Side-chain changes in a minibinder against a Burkholderiaceae surface-adhesin protein E-like domain

A phenylalanine, set among valines and leucines on the strands of the target, marked the site examined here. The target was a surface-adhesin protein E-like domain-containing protein from Burkholderiaceae, possibly represented by just one domain, and the loops around the site carried several acidic residues.

Target sequence: MNRILAIGAFLLLSSASAIASDWVQVFTNPAEAISVDTDSIARSGDNINAWTRTVLTVETDVQLGRPAKEVRTQYIADCQGRTLLVNALMFYDAQGNVLASLPPEQDAPAVVVPGTAGEFILRAVCNKG

Starting binder sequence: GEEEKKKMLKKIKDLFKSTIKDGDEKKADEFMKLFDSGSPNSLLIGKKLFKYLAKEKYPDDKDLQKEIKDLLDEYEELFNKLVEEAD

Here is the predicted structure of the unmutated complex.
């Protein structure tokens, strides 16, 4: 009895020391749930960087060999200008395996449209940063 | 509104099928779910993926890459307008 309790306590301590992410859901509809990793929010000059996670309700064939279940997106947010820029995009299957990591592009930041998922992402990132 | 959206989705599908999935109607239909889901986030994902696949397959065809980018940007603008108006 006592040896089982000691093993359990040791494993809990090990798990607690390794955690650095804090996923907070900021938007959901029937097709997807979007979360922001609030521990990833960091100022970079006049911008704020953050990782988001999109969990798709239905696995989607994204032409990467296997269906995607989760997409992680790194945004660069301009809170004053109310724009978002995708800096990195990673696709995962339902088992948590990486399907692809898309390289950054030299795209222009996009103005956030009110009433869309982008507005909720912007609010969460800019209120925390 | 809806007629224009349908026409642009057909143009995106035809372009994808002719460039990335040579005549494969079934695979093109699966890919198009990203654009026709009603989700702005799925649209962004589909746009980034199509541009990436086009760059990978046709790295030296800058005119084709621009054609794909311009069509996807035009559709995204229409989509966002329709979403905003529905609110």
């Amino acid at each position: 009895m006592n040896r089982i309790l000691a093993i359990g306590a040791f494993l809990l301590l090990s798990s607690a020391s390794a955690i650095a992410s804090d996923w907070v859901q900021v938007f959901t509809n029937p097709a997807e749930a979007i979360s922001v990793d609030t521990d990833s929010i960091a100022r970079s000059g006049d911008n704020i960087n953050a990782w988001t996670r999109t969990v798709l309700t239905v696995e989607t064939d994204v032409q990467l060999g296997r269906p995607a279940k989760e997409v992680r997106t790194q945004y660069i947010a301009d809170c004053q200008g109310r724009t978002l820029l995708v800096n990195a995009l990673m696709f995962y299957d339902a088992q948590g395996n990486v399907l692809a990591s898309l390289p950054p592009e030299q795209d222009a930041p996009a103005v956030v449209v009110p009433g869309t998922a982008g507005e909720f992402i912007l609010r969460a990132v800019c209120n925390k940063g | 509104g809806e007629e224009e959206k349908k026409k642009m989705l057909k143009k995106i599908k035809d372009l994808f099928k002719s460039t990335i999935k040579d005549g494969d109607e079934k695979k093109a239909d699966e890919f198009m779910k990203l654009f026709d889901s009603g989700s702005p986030n799925s649209l962004l994902i589909g746009k980034k993926l199509f541009k990436y696949l086009a760059k990978e397959k046709y790295p030296d065809d800058k005119d084709l890459q621009k054609e794909i980018k311009d069509l996807l940007d035009e559709y995204e603008e229409l989509f966002n307008k329709l979403v905003e108006e529905a609110d």

All structures and outcomes were computed rather than measured, so each statement about binding is a prediction drawn from a modelled interface. The starting binder had 87 residues and four helices. Its third helix lay across the target's strands, its first two met the target loop from Thr60 to Gln63, and its fourth reached target Val113. Each variant was made from, and compared with, the best design so far, called the template. All changes were in the binder.

Y52M replaced the third-helix tyrosine that rested against target Leu102 and Pro103. The variant came out behind in the prediction and could not be placed on the target with confidence. A flexible methionine may have been a poor substitute for a flat ring, although there were no reliable contacts to support that reading.

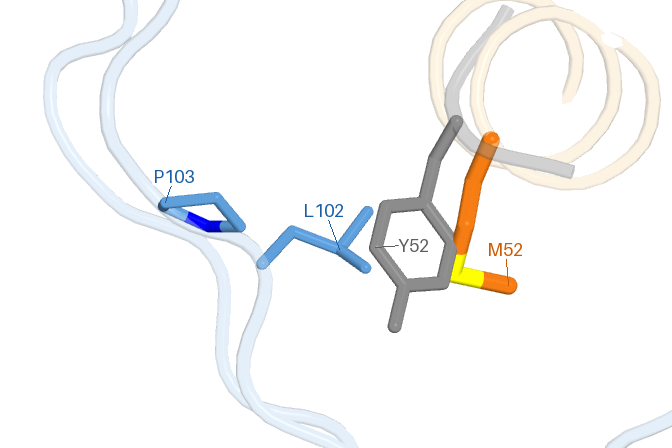
Y52M beside Leu102 and Pro103, with the old side chain in gray, the new one in orange and the target's residues in blue. These views use one predicted model apiece and draw its polar contacts as dashes; the discussion ignores those that don't recur across predictions.

S39K altered a loop serine that was hydrogen-bonded to target Glu32. The prediction put it about level with the template, which was retained. Lys39 only grazed Glu32, and binder Asn41 also lost its hydrogen bond to that residue. Placing a positive charge near a carboxylate did not produce a salt bridge here.

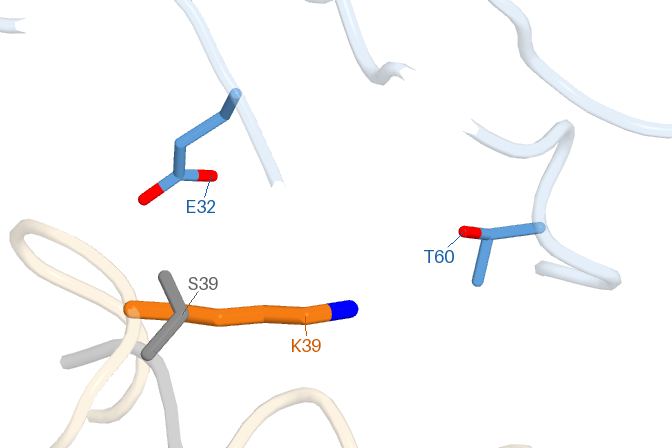
S39K with target Glu32 and Thr60.

Y52W/V83M changed both the tyrosine on target Leu102 and Pro103 and a fourth-helix valine that scarcely reached target Thr116. The pair came out ahead in the prediction and became the template. Trp52 lay against target Leu64 and Leu102, and Met83 against target Val113 and Thr116. Binder Phe31, Leu44 and Ile45 gained contacts with target Val62, Ala110 and Leu89, respectively, while a few others lapsed. Both larger side chains plausibly reached more nonpolar surface, but this variant alone could not divide the credit.

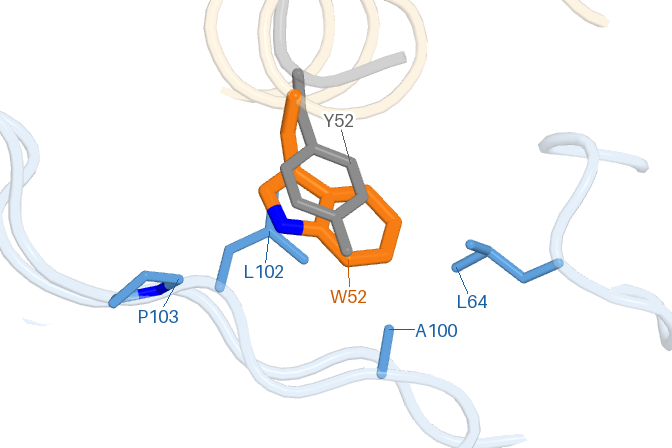
Y52W among target Leu64, Ala100, Leu102 and Pro103.

W52Y/E76H removed the tryptophan from target Leu64 and Leu102 and replaced a fourth-helix glutamate that brushed target Ala110. This variant fell behind in the prediction. Tyr52 kept Leu102 but not Leu64, and His76 remained as peripheral as the glutamate had been. The smaller ring at position 52 seemed the likelier cause, though an effect of the histidine could not be excluded.

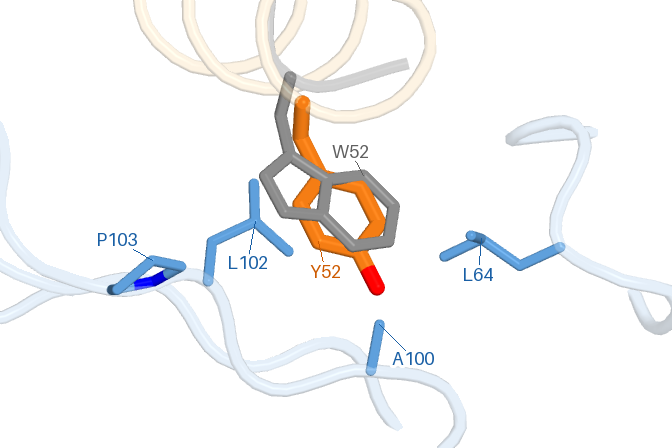
W52Y with target Leu64, Ala100, Leu102 and Pro103.

L49D changed a third-helix leucine nestled among target Val62, Leu64 and Phe91, the phenylalanine of the site. It came out far behind in the prediction, with no dependable bound arrangement. Aspartate would have had to shed water to enter a hydrophobic patch offering no compensating charge, which probably explained the size of the loss.

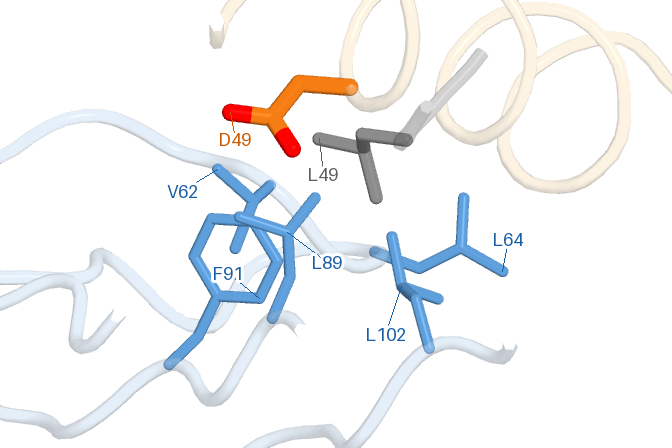
L49D amid target Val62, Leu64, Leu89, Phe91 and Leu102.

W52Y alone exchanged the tryptophan spanning target Leu64 and Leu102 while leaving binder Met83 in place. The prediction placed it behind the template. Tyr52 touched target Leu102 and Pro103, as in the starting design, and binder Leu44, Ile45 and Lys48 each lost a packing contact. This comparison isolated a benefit of tryptophan over tyrosine, perhaps because the broader indole ring seated the third helix more snugly.

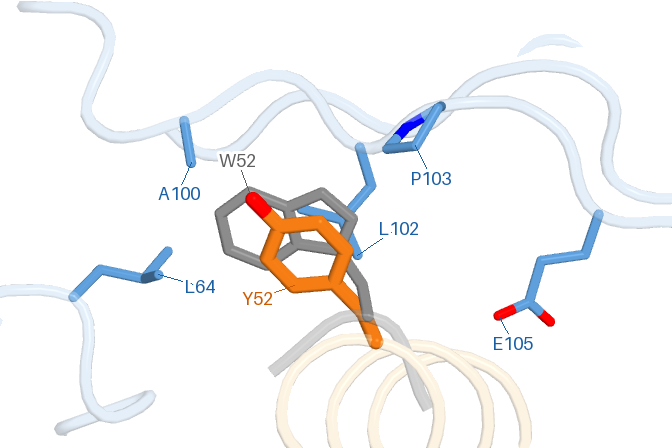
W52Y near target Leu64, Leu102, Pro103 and Glu105.

I45Q replaced the third-helix isoleucine that sat on target Val71, Leu89 and Phe91. The variant landed far behind in the prediction. Gln45 still met Val71 and Leu89 but no longer Phe91, and the binder's fourth helix lost contacts with target Val113 and Thr116. A polar amide was probably ill suited to this nonpolar strand surface, and the disturbance appeared to spread beyond it.

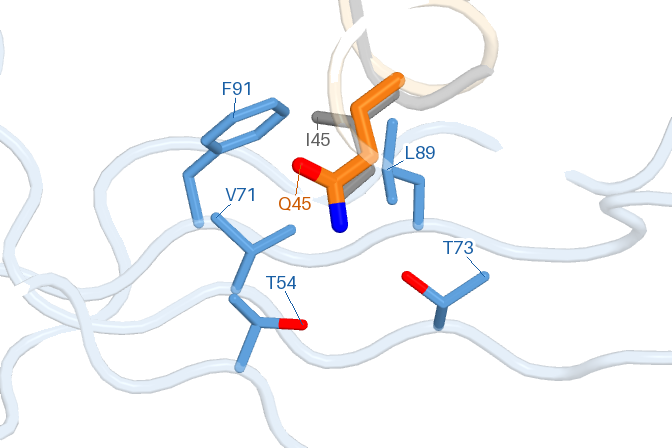
I45Q facing target Thr54, Val71, Thr73, Leu89 and Phe91.

N80K/E84W changed two fourth-helix residues that both leaned on target Val113. Together they came out behind in the prediction. Trp84 covered target Val113 and Pro114, whereas Lys80 found no lasting partner, and some third-helix packing was lost. Losing the Asn80 contact or accommodating the bulky indole might have been responsible, but the two effects were not separated.

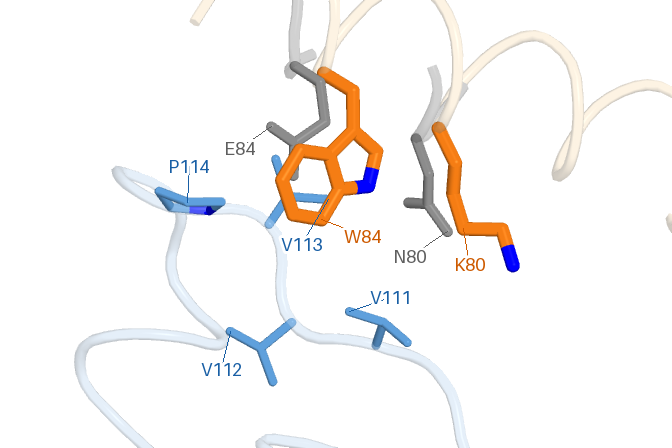
N80K/E84W along the target loop from Val111 to Pro114.

K48W replaced a third-helix lysine that lay across target Val86, Leu89 and Leu102 and donated a hydrogen bond to the backbone of target Pro103. In the prediction it trailed far behind the template. Trp48 kept those nonpolar neighbours and also touched target Pro103, Pro104 and Glu105, but the hydrogen bond disappeared, as did contacts made by binder Phe31, Leu44 and Ile45. Lysine probably fitted because it combined a slender hydrocarbon stem with a charged tip near an acidic loop. Touching more residues did not compensate.

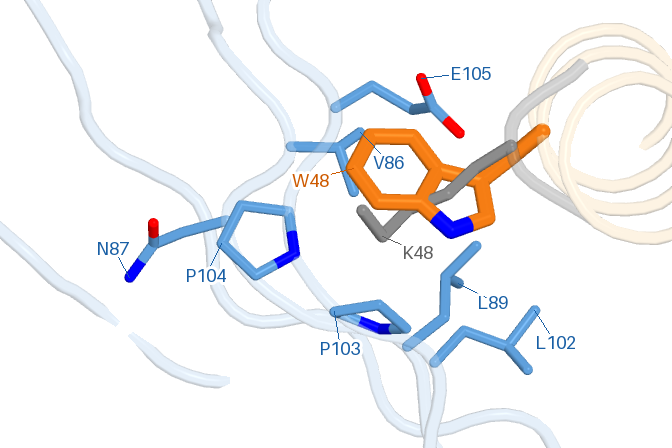
K48W with target Val86, Leu89 and the stretch from Leu102 to Glu105.

W52R put arginine in place of the tryptophan on target Leu64 and Leu102. It came out far behind in the prediction, and the position of the binder was uncertain. Although arginine is long and has a flat end, its charge was presumably a poor match for two leucines.

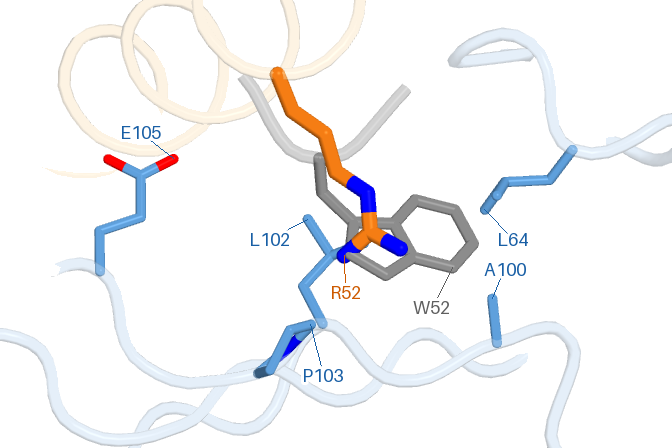
W52R beside target Leu64, Leu102, Pro103 and Glu105.

N41S/M83V shortened two binder residues. Asn41, early in the third helix, had touched target Ile34 and formed hydrogen bonds with target Thr54 and Tyr75, while Met83 had covered target Val113 and Thr116. The prediction left this pair far behind. Ser41 bonded to target Glu32 instead, and Val83 retained only Val113. Serine was probably too short to reproduce the bonds of the amide, though reduced packing at position 83 may have added to the loss.

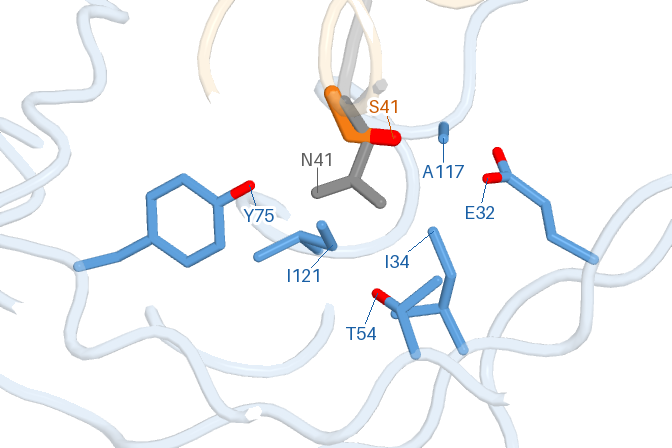
N41S among target Glu32, Ile34, Thr54 and Tyr75.

E84A trimmed the fourth-helix glutamate that rested on target Val113. This variant came out behind in the prediction. Ala84 hardly reached the valine, and binder Leu44, Ile45 and Lys48 each gave up a contact. The methylene groups of glutamate may have supplied useful packing despite the charge at its tip.

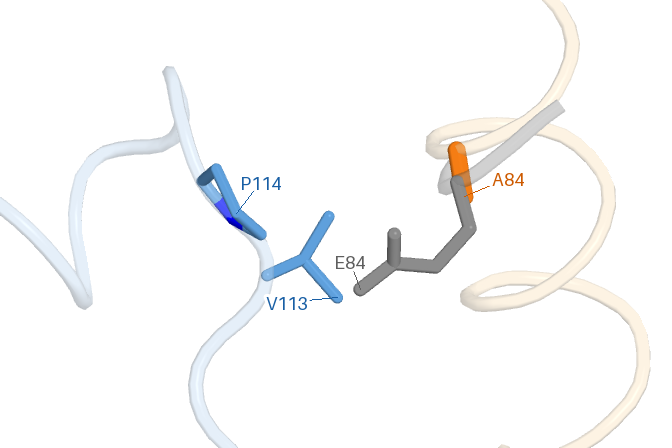
E84A next to target Val113 and Pro114.

F16W/F31W enlarged phenylalanines in the first and second helices, which touched target Gln63 and Val62, respectively. The template stayed ahead of this variant in the prediction. Each tryptophan kept the same partner without adding another. Binder Lys48 and Lys51 gained salt bridges to target Glu105, but packing against target Asp61, Leu89 and Leu102 was reduced. One or both larger rings may have nudged the binder out of its better fit.

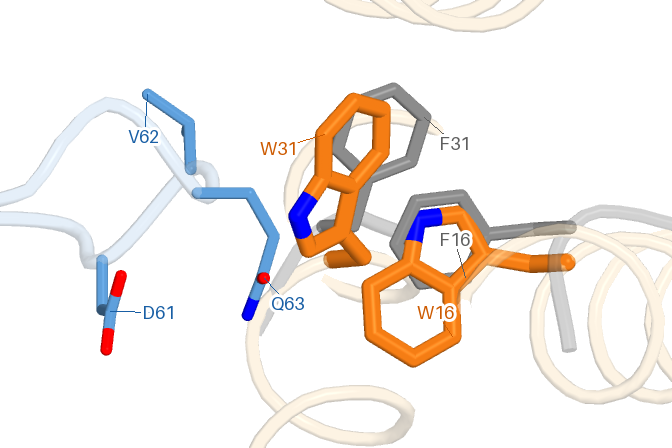
F16W/F31W against target Asp61, Val62 and Gln63.

W52I substituted a branched aliphatic side chain for the indole on target Leu64 and Leu102. It finished far behind in the prediction and yielded no trustworthy model of the complex. Taken with the methionine, arginine and tyrosine variants, this suggested that position 52 needed a broad aromatic surface and that hydrophobicity alone was insufficient.

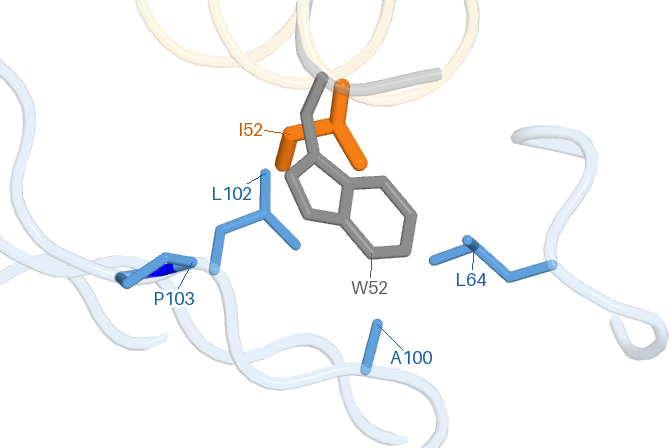
W52I laid onto the template's pose, with target Leu64, Ala100, Leu102 and Pro103.

D87Q changed the binder's C-terminal aspartate, which made only glancing contact with target Pro114. The variant came out far ahead in the prediction and was carried forward as the template. Gln87 formed a hydrogen bond to the Pro114 backbone, and binder Lys48 gained one to the backbone of target Asn87. Glutamine is longer than aspartate and, unlike a carboxylate, can donate a hydrogen bond to a carbonyl oxygen, which likely helped secure the end of the binder.

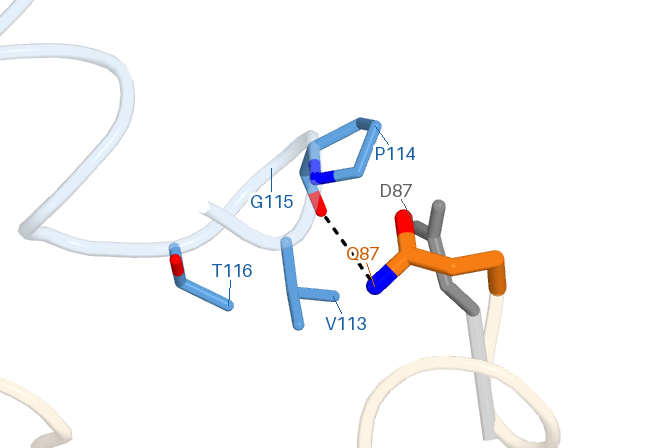
D87Q beside target Val113, Pro114, Gly115 and Thr116.

S42T added a methyl group to a third-helix serine that was hydrogen-bonded to target Glu32. It moved ahead in the prediction and became the template. Thr42 itself only skimmed target Glu32 and Leu56, but neighbouring binder Asn41 gained a hydrogen bond to Glu32 and a contact with target Ile121. The benefit therefore seemed indirect, arising from a better-seated asparagine.

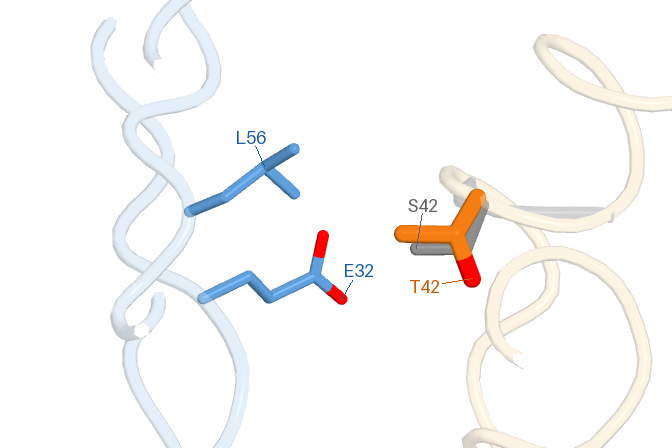
S42T with target Glu32 and Leu56.

N41S/K51R changed the asparagine, now bonded to target Glu32, Thr54 and Tyr75 and lying against Ile34 and Ile121, along with a third-helix lysine paired with target Asp107. The combination came out far behind in the prediction. Arg51 formed salt bridges with both target Glu105 and Asp107, but Ser41 kept only faint contacts. Both variants containing N41S thus lost heavily, pointing to the asparagine's hydrogen bonds as the probable cause, although that change was never tested alone.

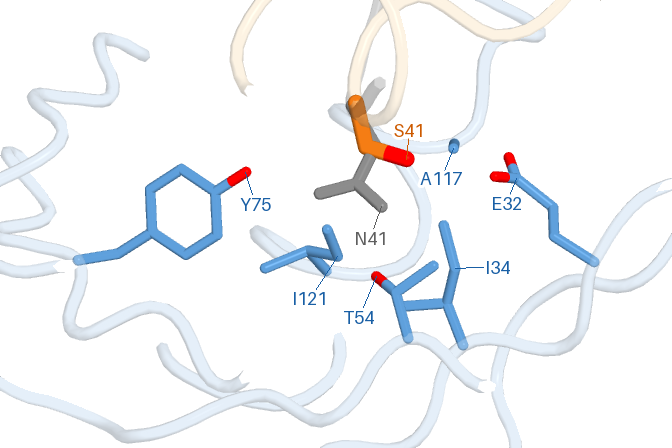
N41S with target Glu32, Ile34, Thr54, Tyr75, Ala117 and Ile121.

The best design overall carried S42T/Y52W/V83M/D87Q. It came out far ahead of the starting binder in the prediction, and its interface was modelled with confidence.

Final binder sequence: GEEEKKKMLKKIKDLFKSTIKDGDEKKADEFMKLFDSGSPNTLLIGKKLFKWLAKEKYPDDKDLQKEIKDLLDEYEELFNKLMEEAQ

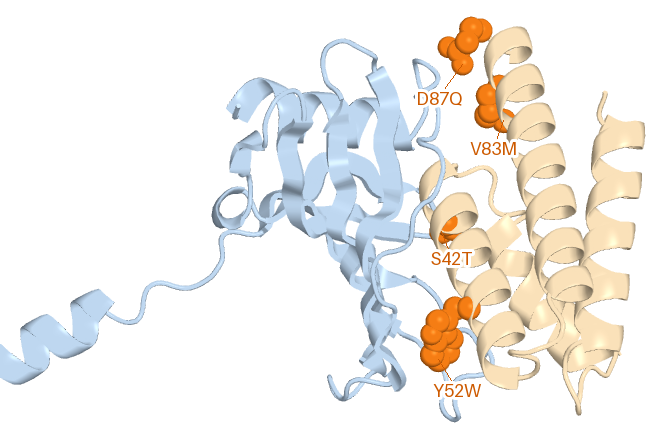
The whole final complex, with the target in pale blue, the binder in pale orange and the side chains that differ from the start as orange spheres.

The predictions favored a binder whose third helix carried the interface. At its centre they preferred nonpolar Ile45 and Leu49 around target Phe91, tryptophan at position 52 against target Leu102, and a slender Lys48 that could both pack and bond to the target backbone. At the start of that helix they appeared to favor the amide of Asn41 among target Glu32, Thr54 and Tyr75, with threonine beside it at position 42. Binder Lys51 and Lys55 paired with target Asp107 and Glu105, though their individual contributions were untested. Along the target loop from Val113 to Thr116, the favored design had a neutral hydrogen-bond donor at binder position 87, supported by packing from Asn80, Met83 and Glu84.

The predictions ran against polar or charged replacements in the hydrophobic centre, nonaromatic residues at position 52, a bulky ring at 48, alanine at 84 and combinations that shortened Asn41. Paired tryptophans at 16 and 31 also lost ground, as did N80K/E84W. Neither added bulk nor extra salt bridges reliably improved predicted binding when existing packing or hydrogen bonds were lost in exchange.